# Nanobody variants against secondary thiamine-phosphate synthase

The nanobody covered a largely polar surface of a secondary thiamine-phosphate synthase enzyme from Methanosarcinales. This patch comprised two strand segments, the glycine-rich loop between them, an acidic helix and the start of a second helix. All structures and binding effects were computed, not measured.

Target sequence: MMAVSTHYLSFSTGGNADIIDITDDVSDALSKSGLSGGTATIFAPGATGAVTTIEYESGLISDLKDMLERIAPQNIEYAHNLKWGDGNGHSHVRAALLGPSLSVPFSGGRMQLGTWQQIIFIDLDNRPRDRKLIVQIVGE

Starting nanobody: QVQLQESGGGLVQAGGSLRLSCAASGSLLSNLRAGWYRQAPGKQREFVAISVFEDAYYAGSVKGRFTISRDNAKNTVYLQMNSLEPEDTAVYYCNVRRGVKGYWGQGTQVTVSA

Numbering ran sequentially along each chain, without an antibody scheme. In the starting binder, Arg33 of CDR1 formed a salt bridge with target Asp18. In CDR2, Phe53 lay against target Tyr56, Glu57, Ser58 and Ile61, Asp55 paired with target Lys65, and Tyr57 rested on target Asn16. In CDR3, Arg97 hydrogen-bonded to the backbone of target Ser12, Val100 covered target Leu9, Phe11 and Asp25, and Lys101 paired with target Asp25 and Asp28. This design served as the first lead.

## Arg33→Tyr and Tyr57→Asn

Arg33→Tyr with Tyr57→Asn was predicted to be harmless but no improvement, so the current lead stayed. Tyr33 lay against target Asp18 without the charge for a salt bridge, and the shorter Asn57 only grazed target Asn16. Neither original interaction seemed essential in this pose.

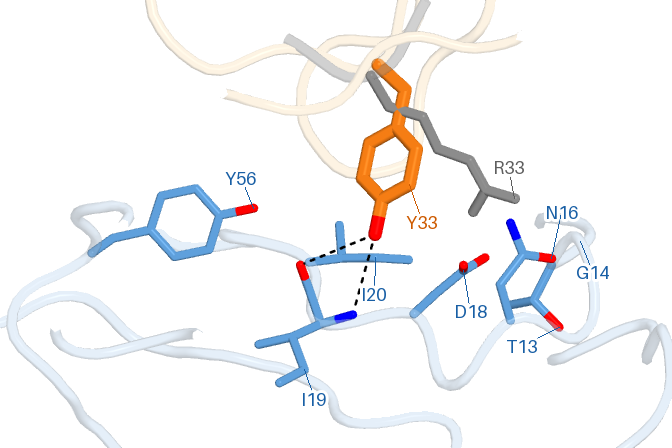
Arg33→Tyr, with the old side chain gray, the new one orange, and target residues including Asp18 and Ile20 blue. Dashes in these pictures mark polar contacts in a single prediction; the text follows the consensus of the predictions, so the two can differ.

## Arg33→Gln, Phe53→Leu and Val100→Ala

These three changes were predicted to be harmful. The variant could not be placed reliably, leaving its contacts unknown. It had lost the charge facing target Asp18 and hydrophobic bulk at two packing sites, any of which might have mattered.

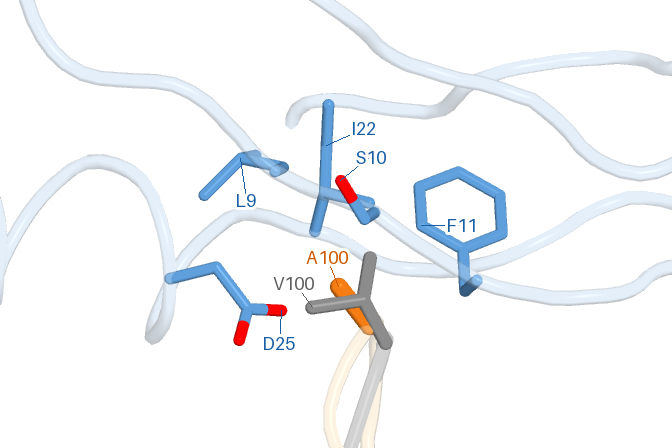
Val100→Ala beside target Leu9, Phe11 and Asp25.

## Val52→Ser, Phe53→Lys and Asp55→Glu

Rewriting CDR2 this way was predicted to be harmful, and no dependable pose emerged. Val52 had only brushed target Asp18, and Glu55 kept the charge suited to target Lys65. Exchanging the Phe53 ring for a flexible, charged chain was therefore the likeliest cause.

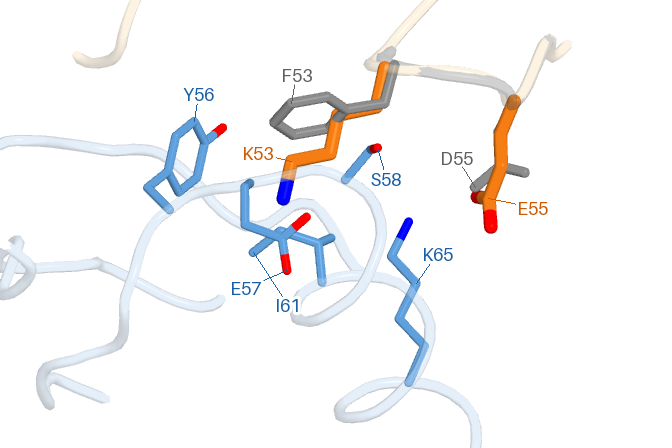
Phe53→Lys and Asp55→Glu, overlaid on the earlier pose, near target Tyr56, Ile61 and Lys65.

## Val52→Lys and Phe53→Leu

The prediction for Val52→Lys with Phe53→Leu was harmful. A lysine might have reached target Asp18, but there was no trustworthy pose to support that. Leucine, though hydrophobic, lacked the flat face that Phe53 had offered target Tyr56 and Ile61.

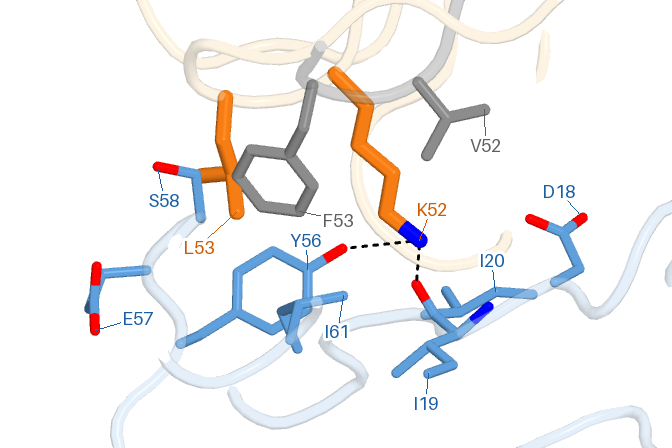
Val52→Lys and Phe53→Leu with target Asp18, Tyr56 and Ile61.

## Phe53→Gly and Arg97→Leu

Together, Phe53→Gly and Arg97→Leu were predicted to be harmful, and the binder's placement became uncertain. Glycine removed the ring's packing entirely and may have loosened CDR2. Leucine's side chain could not replace arginine's hydrogen bond to the backbone of target Ser12.

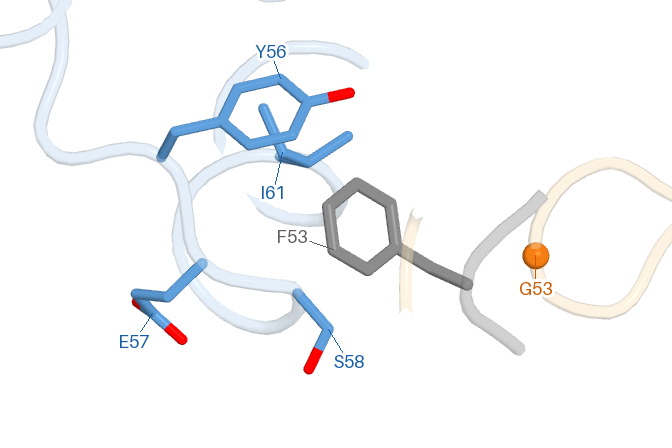
Phe53→Gly opposite target Tyr56, Glu57, Ser58 and Ile61.

## Val100→Asn and Lys101→Arg

Val100→Asn with Lys101→Arg was predicted to be very helpful, and this variant became the current lead. Valine had touched target Leu9 and Phe11 and made a backbone hydrogen bond to target Asp25. The polar Asn100 instead sat against target Asp24 and Asp25 on the acidic helix. Arg101 held no lasting contact, so the lysine's salt bridges were gone.

The whole binder shifted. Its framework residues Tyr37 and Phe47 met target Ser12 and Gly14, respectively. Arg97 traded its bond to target Ser12 for one to the backbone of target Asp21, while lying on target Phe11 and pairing with target Asp25. Tyr57 now rested on target Gly14 and Asp18 and hydrogen-bonded to target Lys65. The gain plausibly came from this broader fit, though neither change was tested alone.

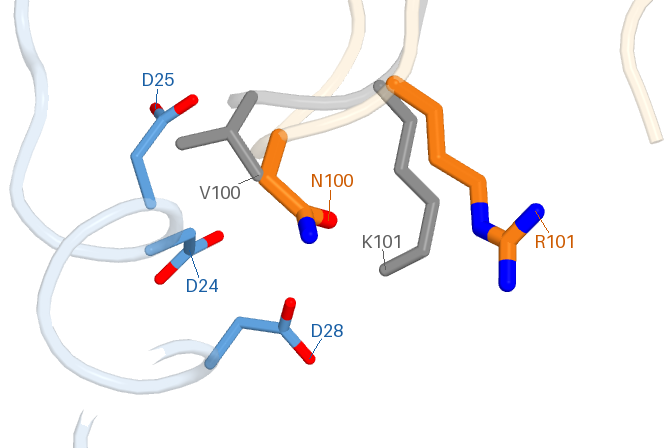
Val100→Asn and Lys101→Arg near target Asp24, Asp25 and Asp28, with the old binder overlaid on the new pose.

## Phe53→Trp and Asp55→Thr

Against the new lead, this pair was predicted to be harmful. Trp53 still covered target Tyr56, Glu57 and Ser58 but lost target Ile61, suggesting a poorer fit for the larger ring. Neutral Thr55 gave up the salt bridge and scarcely reached target Lys65.

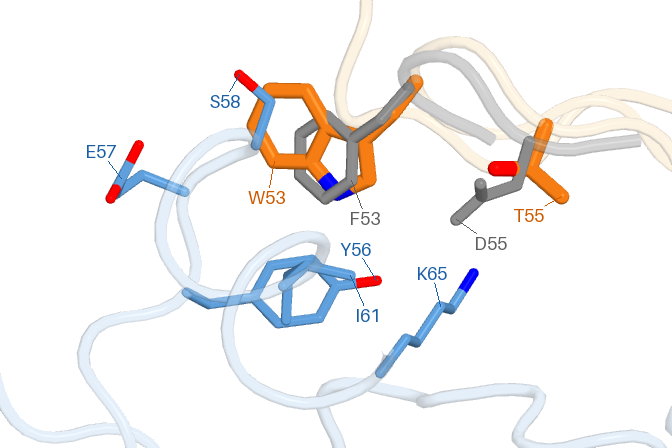
Phe53→Trp and Asp55→Thr beside target Tyr56, Ile61 and Lys65.

## Tyr57→Phe and Asn100→Glu

A strongly harmful effect was predicted for Tyr57→Phe with Asn100→Glu, and no reliable pose was found. Phenylalanine lacked the hydroxyl that probably bonded to target Lys65. Glutamate put negative charge where Asn100 had met target Asp24 and Asp25, inviting repulsion.

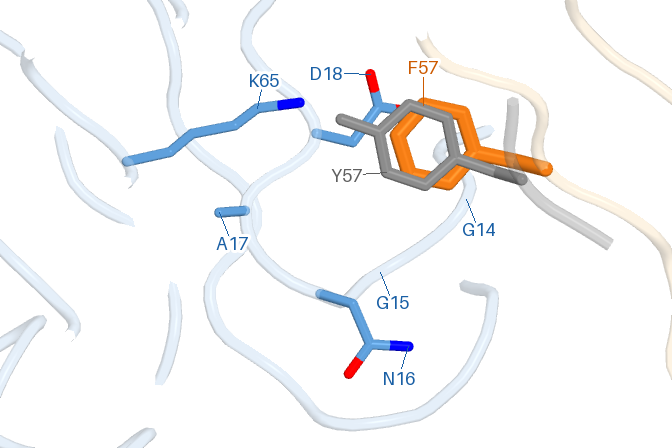
Tyr57→Phe near target Gly14, Asp18 and Lys65.

## Arg97→Gln and Asn100→Val

Arg97→Gln with the reversion Asn100→Val was predicted to be very harmful. Val100 regained its original contacts with target Leu9, Phe11 and Asp25, but Gln97 kept none of arginine's with target Phe11, Asp21 and Asp25. The restored packing apparently could not compensate for losing a long, positive side chain.

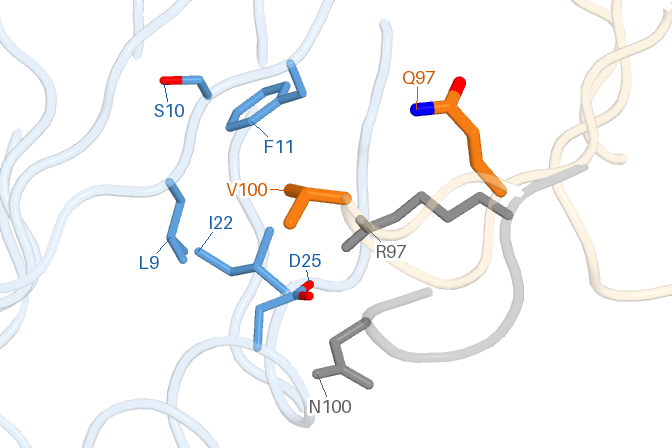
Arg97→Gln and Asn100→Val near target Leu9, Phe11 and Asp25, with the old binder overlaid on the new pose.

## Phe53→Leu and Glu54→Asn

These adjacent CDR2 changes were predicted to be severely harmful and left the pose unresolved. Glu54 had only skimmed target Ser58, so losing the well-packed Phe53 ring seemed the better explanation.

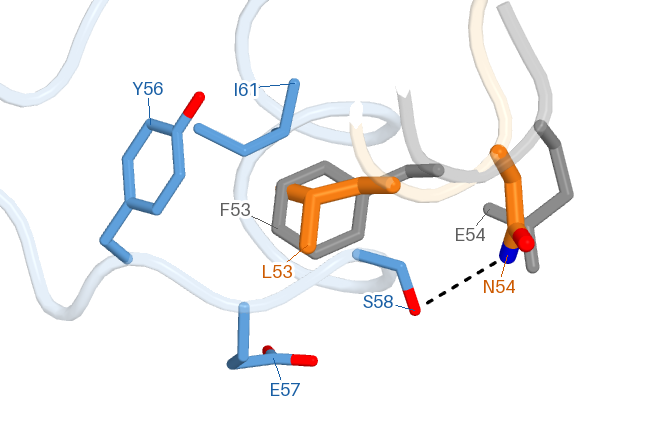
Phe53→Leu and Glu54→Asn facing target Tyr56, Ser58 and Ile61.

## Phe53→Leu, Ala59→Met and Asn100→Ala

This variant was predicted to be very harmful, with no credible placement. Besides losing the ring, it removed the amide beside target Asp24 and Asp25 and added bulk where Ala59 had just reached target Pro128. The three effects could not be separated.

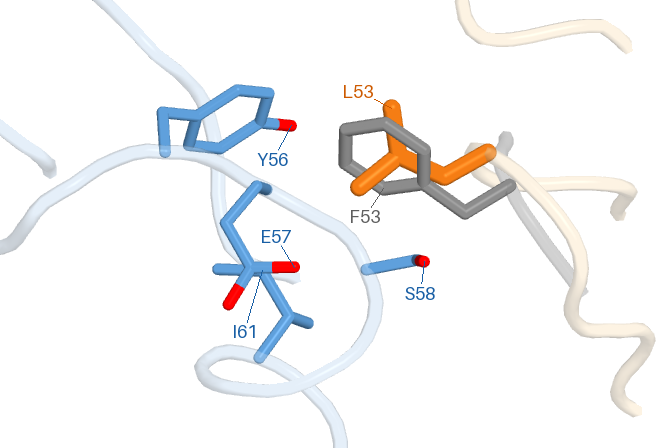
Phe53→Leu against target Tyr56, Glu57, Ser58 and Ile61.

## Ile50→Leu and Arg97→Gln

Combining Ile50→Leu with Arg97→Gln was predicted to be highly harmful. Position 50 stayed marginal, near target Gly14 and Asp18. Gln97 lost arginine's packing, hydrogen bond and salt bridge and merely brushed target Ser12. Binder Phe47 left target Gly14, while Asn100 left target Asp24 and gained backbone-mediated hydrogen bonds with target Ser10 and Asp25. Arg97 thus seemed to help hold the shifted pose.

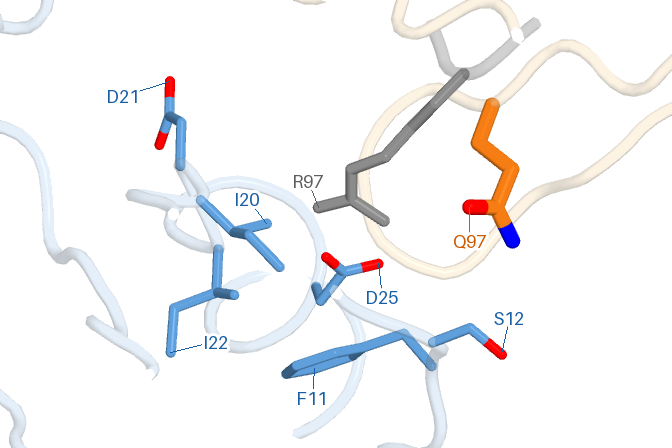
Arg97→Gln among target Phe11, Ser12, Asp21 and Asp25.

## Ile50→Val, Arg98→Lys and Arg101→Lys

These conservative changes were predicted to be helpful, and all three were carried into the current lead. Ile50 had lightly touched target Ser12, Thr13, Gly14 and Asp18, whereas the smaller Val50 made no persistent contact. Positions 98 and 101 had none before or after. The contacts did not explain the gain.

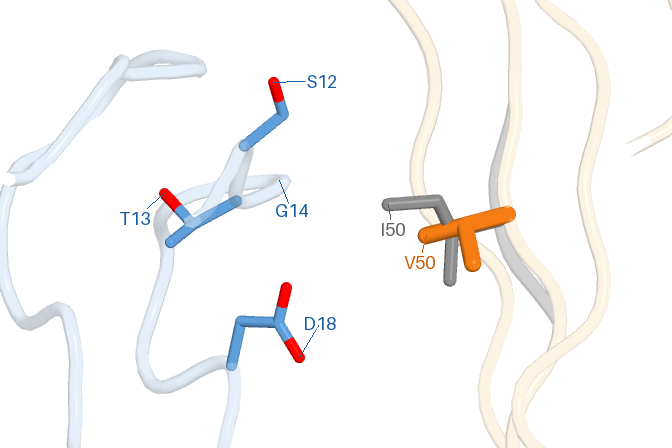
Ile50→Val near target Ser12, Thr13, Gly14 and Asp18.

## Phe53→Tyr and Asp55→Ala

Phe53→Tyr with Asp55→Ala was predicted to be very harmful, and the variant had no convincing pose. Alanine could not pair with target Lys65, and tyrosine's added hydroxyl may have been hard to accommodate where the plain ring had fitted.

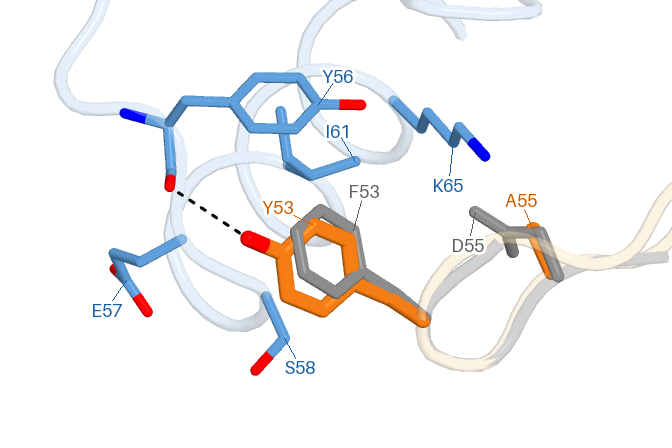
Phe53→Tyr and Asp55→Ala with target Tyr56, Ile61 and Lys65.

## Arg33→Ile, Phe53→Met and Tyr57→Leu

The prediction for this trio was strongly harmful, without a dependable pose. Arg33 had paired with target Asp18 and lain against target Ile20. The nonpolar replacements removed that charge, two aromatic faces and the means to hydrogen-bond with target Lys65, suggesting that hydrophobicity alone was insufficient.

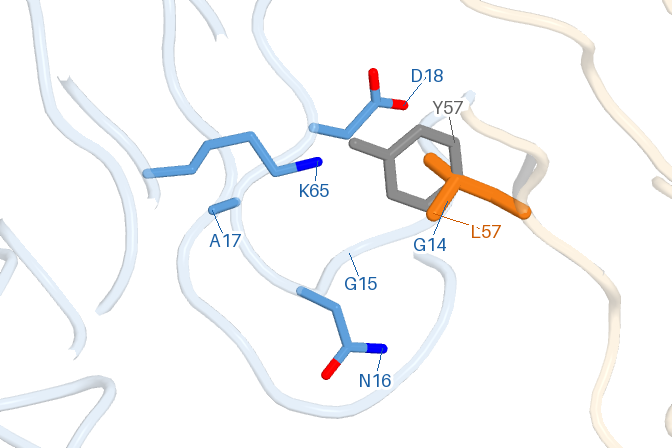
Tyr57→Leu, overlaid on the earlier pose, near target Gly14, Asp18 and Lys65.

## Phe53→Ile, Tyr58→Leu and Arg97→Asn

Making these changes together was predicted to be severely harmful, and the new contacts could not be established. Tyr58 had only grazed target Pro128. More probably, branched Ile53 replaced the ring poorly, or short, neutral Asn97 could not span target Phe11, Asp21 and Asp25.

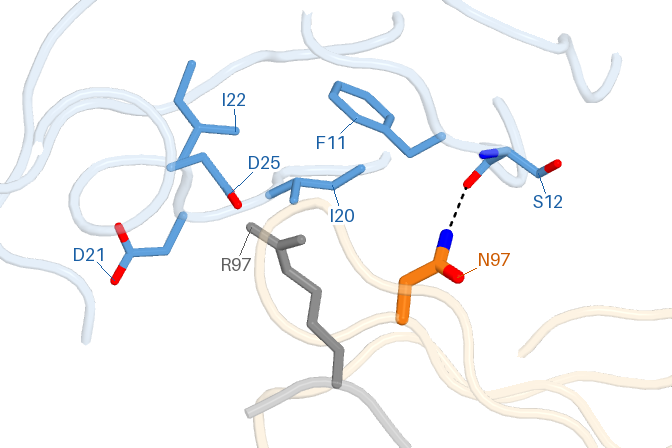
Arg97→Asn beside target Phe11, Asp21 and Asp25.

## Tyr57→Arg, Arg97→Leu and Gly99→Asp

This combination was predicted to be highly harmful and gave no reliable placement. Like charges may have clashed twice, with Arg57 near target Lys65 and Asp99 where glycine had skirted target Asp24 and Asp25. Leu97 also lacked the charge that had complemented that helix.

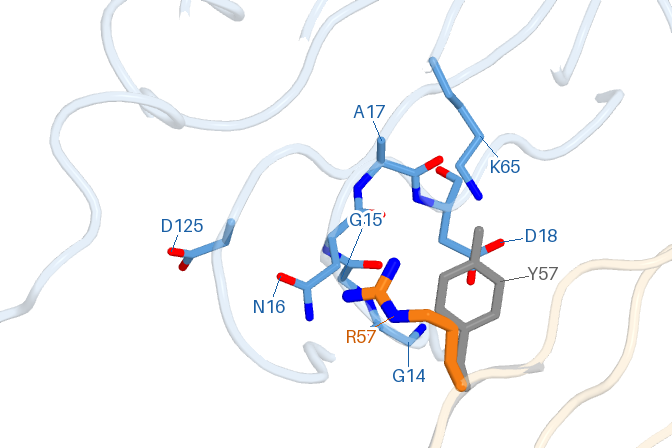
Tyr57→Arg, overlaid on the earlier pose, near target Gly14, Asp18 and Lys65.

## Arg33→Lys, Tyr57→Gln and Gly99→Asp

A very harmful effect was predicted for this variant, whose pose remained uncertain. Lys33 kept a positive charge for target Asp18, but Gln57 had no ring to lay on target Gly14. Asp99 again risked repulsion from the acidic helix and may have restricted the CDR3 backbone.

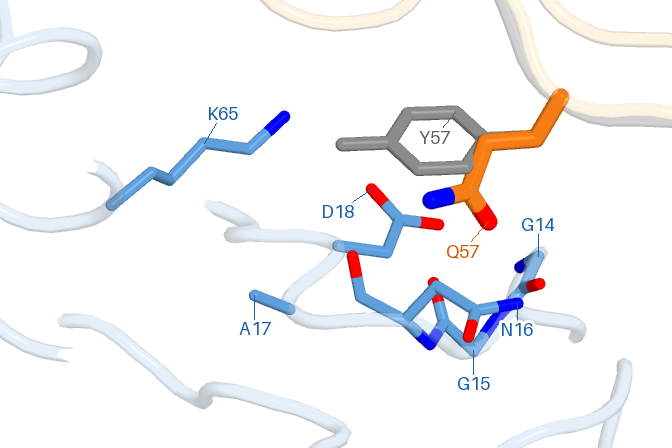
Tyr57→Gln, overlaid on the earlier pose, beside target Gly14, Asp18 and Lys65.

## The final design: Ile50→Val, Arg98→Lys and Val100→Asn

The best design carried these three net changes, position 101 having returned to lysine. It was predicted to be far better than the start, with moderate confidence in its modelled interface.

Final nanobody: QVQLQESGGGLVQAGGSLRLSCAASGSLLSNLRAGWYRQAPGKQREFVAVSVFEDAYYAGSVKGRFTISRDNAKNTVYLQMNSLEPEDTAVYYCNVRKGNKGYWGQGTQVTVSA

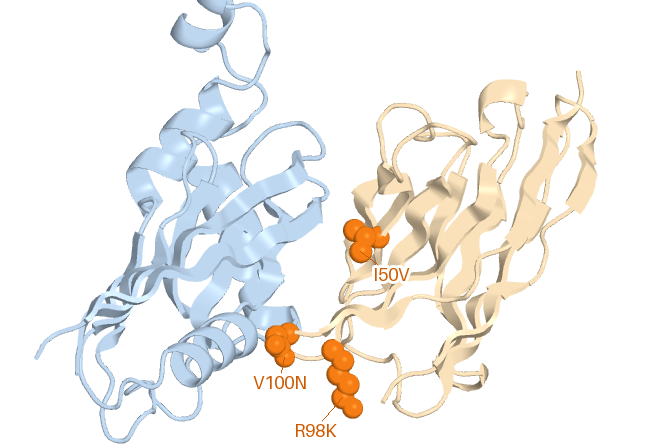
The final complex, with the target pale blue, the binder pale orange and side chains differing from the start as orange spheres.

## What the target wanted from a binder

At the target's acidic helix, the predictions favored a long, positive Arg97 reaching target Phe11, Asp21 and Asp25, and a neutral, polar Asn100 beside target Asp24 and Asp25. At the second helix, they favored Phe53 against target Tyr56 to Ser58 and Ile61, with acidic Asp55 and hydroxyl-bearing Tyr57 engaging target Lys65. Between these sites, binder Arg33 paired with target Asp18, although it had seemed dispensable in the starting pose. The framework aromatics Tyr37 and Phe47, never varied, covered target Ser12, Gly14 and Pro128.

The predictions disfavored every variant that replaced binder Phe53, Asp55 or Arg97, put an acid at position 99 or 100, or replaced Tyr57 after the pose shifted. Because changes always came in groups, each single-position preference remained an inference.